Changes to a nanobody directed at a SPOR domain-containing protein

The target is a SPOR domain-containing protein from Lacibacter.

Target sequence: MQIKKIIYTILLPVVLAACTGPKTTTSAPPKEKTVTKKMVNGYQLQVLNTTDRTEALNAKSLLLTKYPQQKTFLMYQSPYYKIRFGNFLTQTEALSYQKKVKTHFTNVFVIPAKFEIKVRE

Starting nanobody, numbered sequentially along the chain: QVQLVEYGGGSVQAGGYLRLSCVASGSTFRPFLWGWYRQAPGKERELVASILSSGRASYADSVKGRFTISRDNAKNTVYLQMNSLKPEDTAVYYCAAYIIRSGLSTYWGQGTQVTVSS

Computed backbone of the complex, before any changes:
Amino acid sequence: MQIKKIIYTILLPVVLAACTGPKTTTSAPPKEKTVTKKMVNGYQLQVLNTTDRTEALNAKSLLLTKYPQQKTFLMYQSPYYKIRFGNFLTQTEALSYQKKVKTHFTNVFVIPAKFEIKVRE
Amino acid sequence: QVQLVEYGGGSVQAGGYLRLSCVASGSTFRPFLWGWYRQAPGKERELVASILSSGRASYADSVKGRFTISRDNAKNTVYLQMNSLKPEDTAVYYCAAYIIRSGLSTYWGQGTQVTVSS
Repeated sequence: MQIKKIIYTILLPVVLAACTGPKTTTSAPPKEKTVTKKMVNGYQLQVLNTTDRTEALNAKSLLLTKYPQQKTFLMYQSPYYKIRFGNFLTQTEALSYQKKVKTHFTNVFVIPAKFEIKVRE
Repeated sequence: QVQLVEYGGGSVQAGGYLRLSCVASGSTFRPFLWGWYRQAPGKERELVASILSSGRASYADSVKGRFTISRDNAKNTVYLQMNSLKPEDTAVYYCAAYIIRSGLSTYWGQGTQVTVSS
């Protein structure tokens, strides 16, 4: 008892339609914004210069807590730990923050500095 | 809860001296930074002297050579020795303590009046 499966060969008519459609779209991928780092001249505050690493870390914690929108840097130049504060493009801004930081530390100096900034194109 | 109490305020003639103290209670953590501040009527509060846990002291220019800050870590106490007092030193004097545990906490005393008469 054999069930003969009739295989129908489906002859699809190959319609060669000329592609007269629109040319390739000129939509390039959206250009990504690039972020570059530039070294610029500006100002920082020198807040503390100590041989005690724990003192430096505590001063950094104070500054980060009181001024969370500003950067605070711990630098080591043997035998001293130095706390530097902020990256200021202008002396006017640095002097404004010097007044604020002087409410916690008496010996705060504006110093010239070079630092990176991120530039979007 | 940390509490700061100032002692040693009062009235003195110009050229005299006073010694302030400030005692911190209610904390097992020692302040990493103490400050003495003063506020004269109609003026903003200003930092006069500060002392770090190492004992390193710093002073405002207006008091250098006349005032000495010191600390006793065992007693959780900060002192301000004020010599050669001037009428311009008349103010309410406040101590502040900066304590770091899991974060920064700042504590203030109630203030003590210092009056220097000419």

All structures and outcomes here are predicted rather than measured, and real binding may differ.

Summary for L104R: a large predicted setback. In the starting binder, this CDR3 leucine rests against L62, T65 and K66 on a target helix. With arginine, the nanobody can no longer be placed reliably. A long, positive side chain probably suits neither the nonpolar L62 nor the like charge of K66.

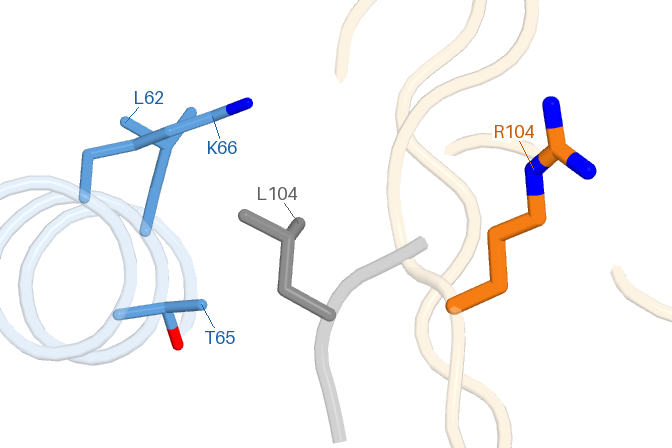
L104R laid onto the earlier design's pose, with the old side chain in gray, the new one in orange, and target L62, T65 and K66 in blue. In every panel, a dashed line is a polar contact in that particular model; the text goes by what most predictions agree on, which may be fewer bonds.

Variant R56S is classed as neutral for predicted affinity. The CDR2 arginine forms a hydrogen bond to target T50 and a salt bridge with target E55, whereas serine makes no lasting contact. Those polar links appear dispensable here, perhaps because water competes for them. The change is not kept.

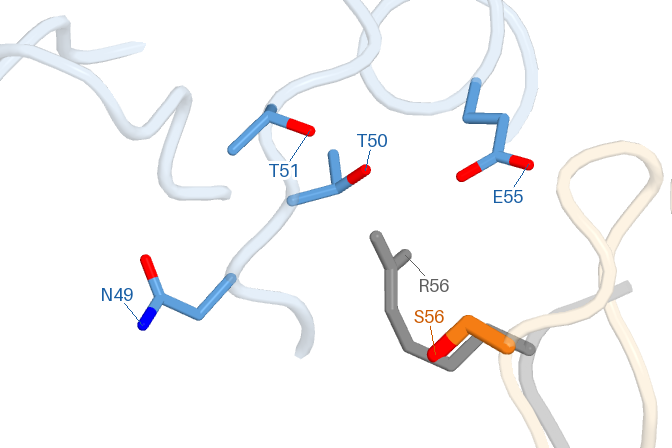
R56S with target N49, T50, T51 and E55.

Predicted affinity for the L104Y variant goes down sharply. Leucine's fit against target L62, T65 and K66 gives way to an uncertain binding mode. Tyrosine is uncharged, so its failure alongside arginine suggests a limit on size or polarity at this position.

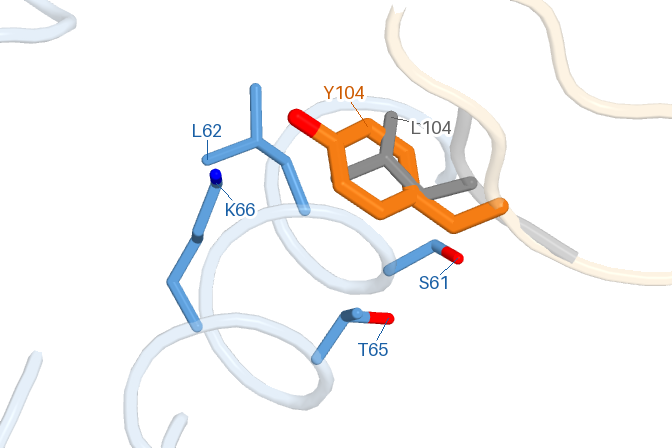
L104Y with target S61, L62, T65 and K66.

The variant with F32G and S50M, set against the best design so far, is modelled as a much weaker binder. Beforehand, F32 in CDR1 covers target N58, A59 and L62, while S50 in CDR2 only grazes target T106. Afterward, no dependable complex emerges. Glycine removes the aromatic surface and methionine may crowd the interface, but their effects cannot be separated.

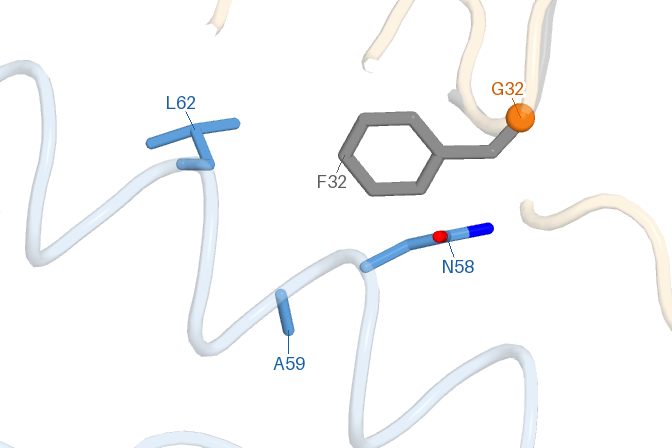
F32G laid onto the earlier design's pose, with target N58, A59 and L62.

Note on S50T with L52Q: the pair greatly weakens predicted affinity. Binder L52 originally lies against target E55, and binder S50 just reaches target T106. The new residues have no trustworthy placement. Glutamine may lose useful nonpolar contact with the carbon stem of E55, although the added branch of threonine could also matter.

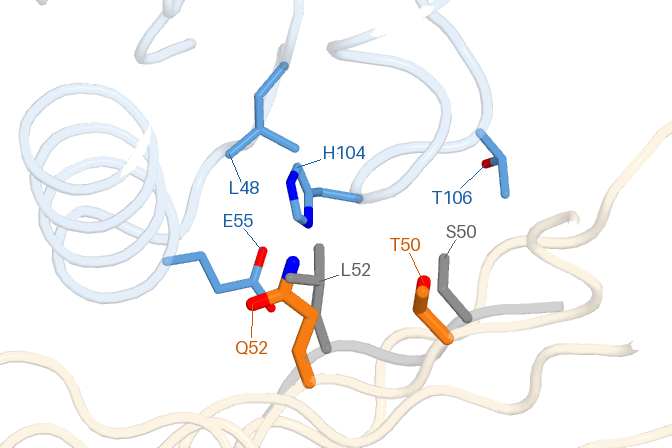
L52Q and S50T with target L48, E55, H104 and T106.

Summary for I100E: a large setback in predicted binding. The CDR3 isoleucine leans on target N58, and with glutamate the docking becomes unreliable. A plausible cause is the cost of partly burying a charge where a hydrocarbon side chain sat.

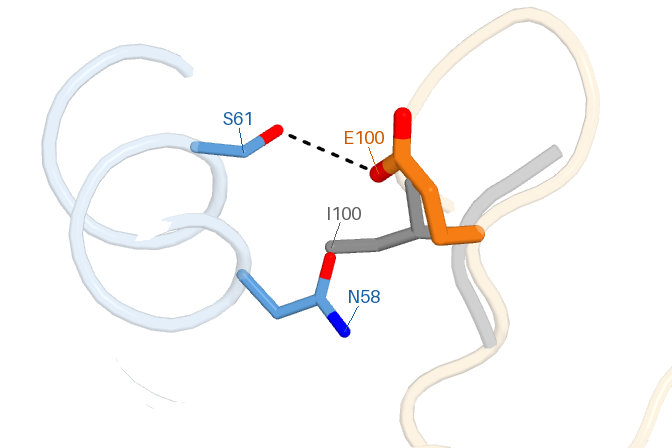
I100E with target N58 and S61.

The variant combining F32Y and L52K is classed as strongly affinity-reducing in the prediction. Binder F32 starts against target N58, A59 and L62, and binder L52 against target E55, but the variant finds no convincing position. Lysine could in principle pair with E55, yet nothing shows that it does. Both changes add polarity to nonpolar side chains, and either could be responsible.

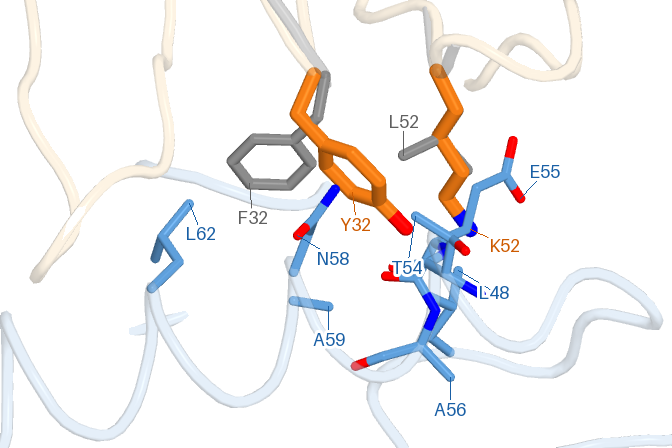
F32Y and L52K laid onto the earlier design's pose, with target residues including L48, E55, N58, A59 and L62.

Predicted affinity for the variant with F32Y and L33F falls steeply. These CDR1 neighbours originally meet different parts of the target, F32 the helix around A59 and L33 the loop residue F105. With both enlarged, the complex is poorly defined, possibly through crowding. The starting nanobody remains the best design so far.

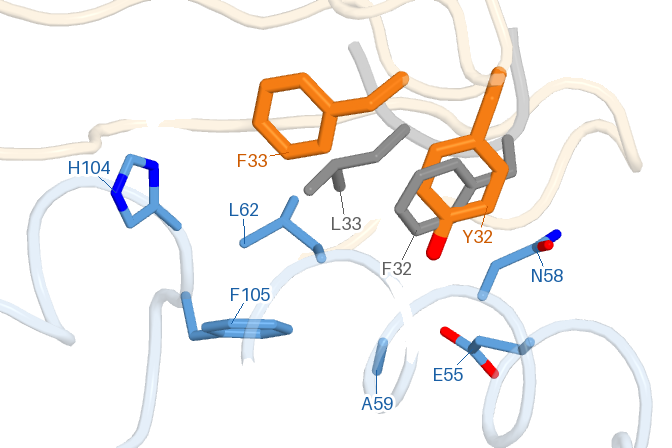
F32Y and L33F with target E55, N58, A59, L62, H104 and F105.

The variant with S50I and L104V, set against the best design so far, is predicted to be a stronger binder. Where serine only brushed target T106, isoleucine reaches the ring of target F105. Valine keeps target L62 and T65, trades K66 for S61, and adds a backbone hydrogen bond to T65. Elsewhere, binder S54 loses its backbone hydrogen bond to target E55. The new hydrophobic contact, a closer seating of CDR3, or both may explain the gain. Both changes are carried forward.

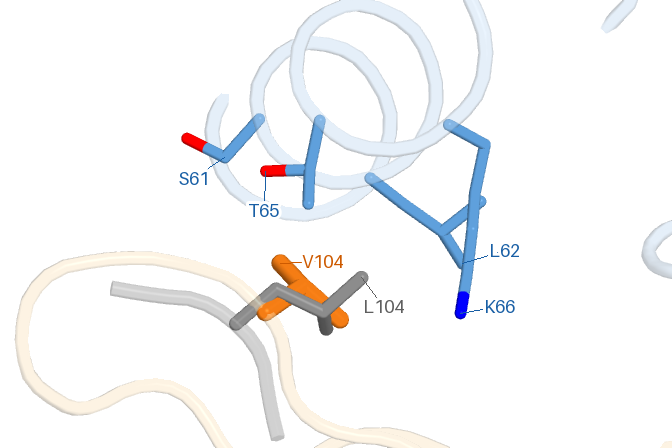
L104V with target S61, L62, T65 and K66.

Note on L52F: it improves predicted affinity for the target. Phenylalanine keeps leucine's contact with target E55 and extends to L48 on a target strand. The broader ring likely buries more nonpolar surface. The best design so far now carries S50I, L52F and L104V.

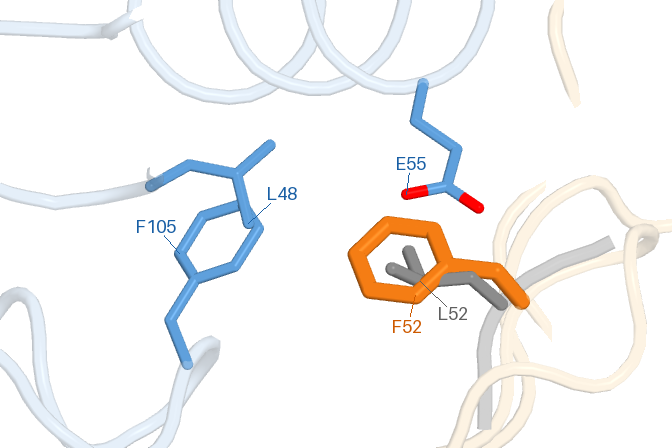
L52F with target L48, E55 and F105.

Summary for R56S with V104L: a predicted setback. Serine gives up arginine's salt bridge and hardly reaches target E55. Leucine regains target K66 but loses target S61 and the backbone hydrogen bond to T65. The earlier neutrality of R56S points toward V104L as the cause, though arginine may matter more in this altered interface. Neither change is kept.

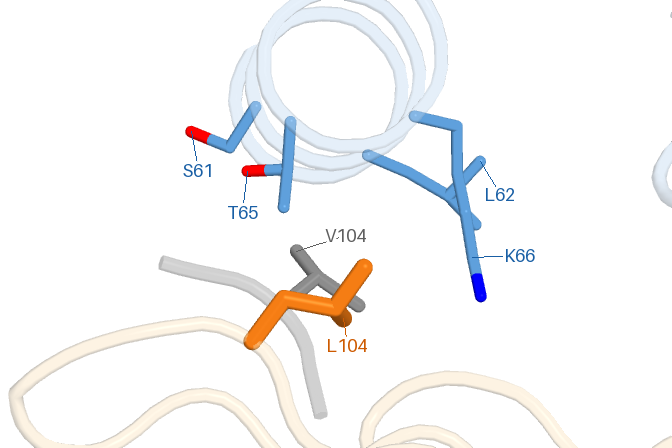
V104L with target S61, L62, T65 and K66.

Variant F52V is classed as greatly reducing computed affinity. The binder ring that spanned target L48 and E55 is gone, and the nanobody has no clear placement. Valine is hydrophobic but shorter than either leucine or phenylalanine, so reach seems to matter here.

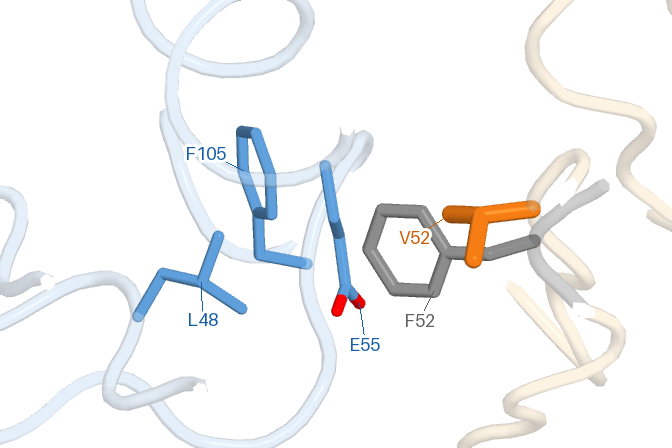
F52V with target L48, E55 and F105.

Predicted affinity for the F52Y variant drops a long way. Tyrosine still meets target E55 but loses target L48, and binder I50 separates from target F105. A hydrogen bond gained between binder S58 and target N107 does not compensate. The hydroxyl probably fits poorly in this nonpolar patch and shifts CDR2, and F52 stays.

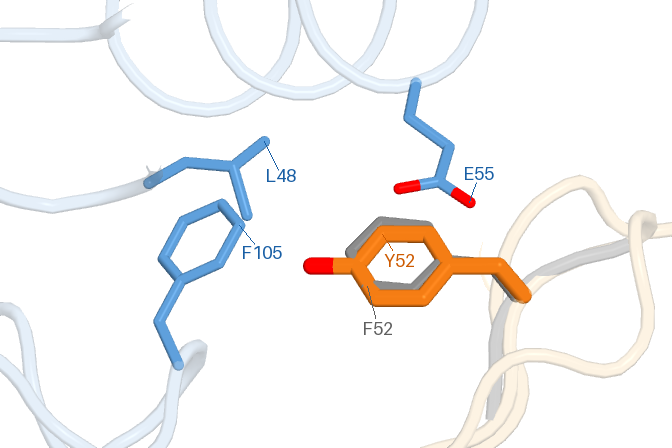
F52Y with target L48, E55 and F105.

The R56E variant, set against the best design so far, is expected to bind far more weakly. Arginine lies along target E55 and pairs with its charge, while glutamate leaves the binding mode unresolved. Since serine was tolerated in the starting design, repulsion from E55 is a likelier explanation than loss of the salt bridge alone.

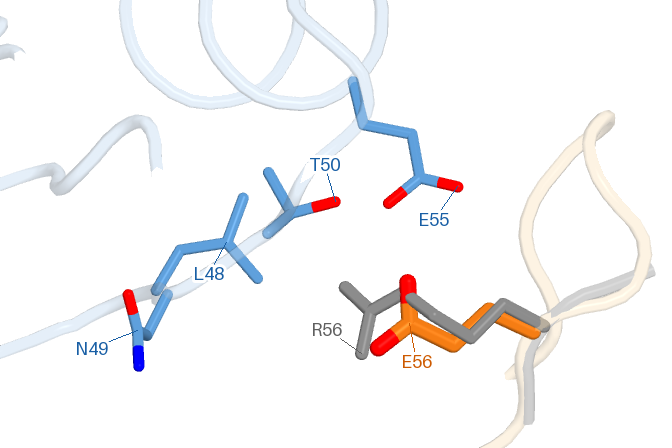
R56E laid onto the earlier design's pose, with target L48, N49, T50 and E55.

Note on F32Y alone: it weakens predicted affinity. Phenylalanine contacts target N58 and L62. Tyrosine keeps N58 but leaves L62 for target E55 and A59, hydrogen bonding to their backbones. Binder S58 gains a hydrogen bond to target N107, but binder S54 loses its bond to E55, and binder V104 loses both target S61 and its backbone bond to T65. Accommodating the hydroxyl seems to cost more across the interface than it returns, and F32 stays.

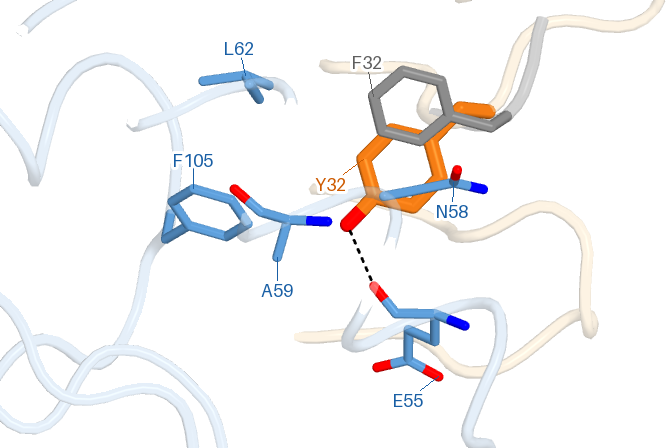
F32Y with target E55, N58, A59, L62 and F105.

Summary for T106R in the binder's CDR3: a predicted improvement. Threonine's hydrogen bond to target K66 is replaced by bonds from arginine to target H104 and the backbone of target T103. The longer side chain probably helps by bringing its donors to a helix end, where backbone carbonyls are often available. The change is kept.

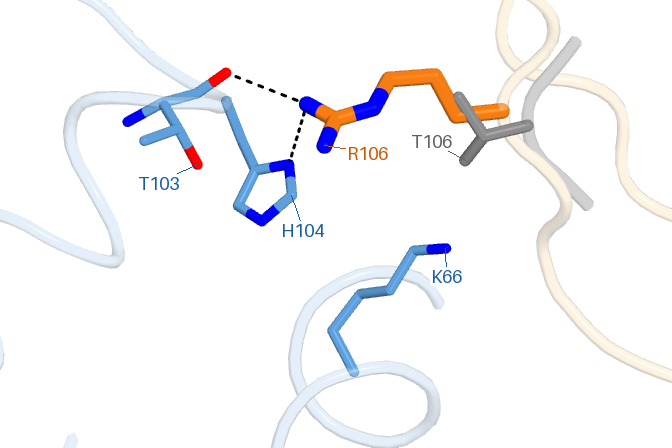
T106R with target K66, T103 and H104.

The best design overall carries S50I, L52F, L104V and T106R. It is predicted to bind far better than the start, and its interface is modelled with confidence.

Final sequence: QVQLVEYGGGSVQAGGYLRLSCVASGSTFRPFLWGWYRQAPGKERELVAIIFSSGRASYADSVKGRFTISRDNAKNTVYLQMNSLKPEDTAVYYCAAYIIRSGVSRYWGQGTQVTVSS

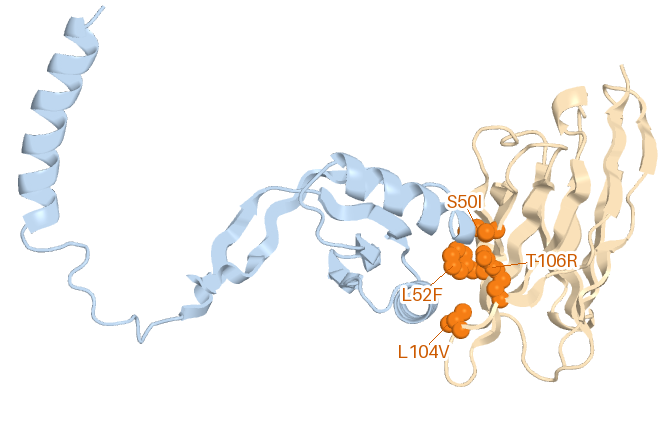
The whole final complex, with the target in pale blue, the binder in pale orange, and side chains that differ from the start as orange spheres.

For this target, the predictions favor a nonpolar core with polar links around it. On the binder, that means phenylalanine at 52 to reach target L48, E55 and F105, and phenylalanine at 32 against target N58 and L62. Aliphatic side chains at 50 and 104 are favored as a pair, with isoleucine meeting target F105 and the compact valine meeting target S61, L62 and T65. Arginine at binder 106 supplies hydrogen bonds to target T103 and H104, while binder S54 and R56 complement target E55. Binder Y37, L47, S58 and Y98 also hold the target stretch from T103 to T106, though no variant tests them.

The predictions disfavor bulky polar side chains at binder 104, glutamate at 56 or 100, a short side chain at 52, and tyrosine in place of phenylalanine at 32 or 52, where added hydrogen bonds come at the expense of nonpolar contact.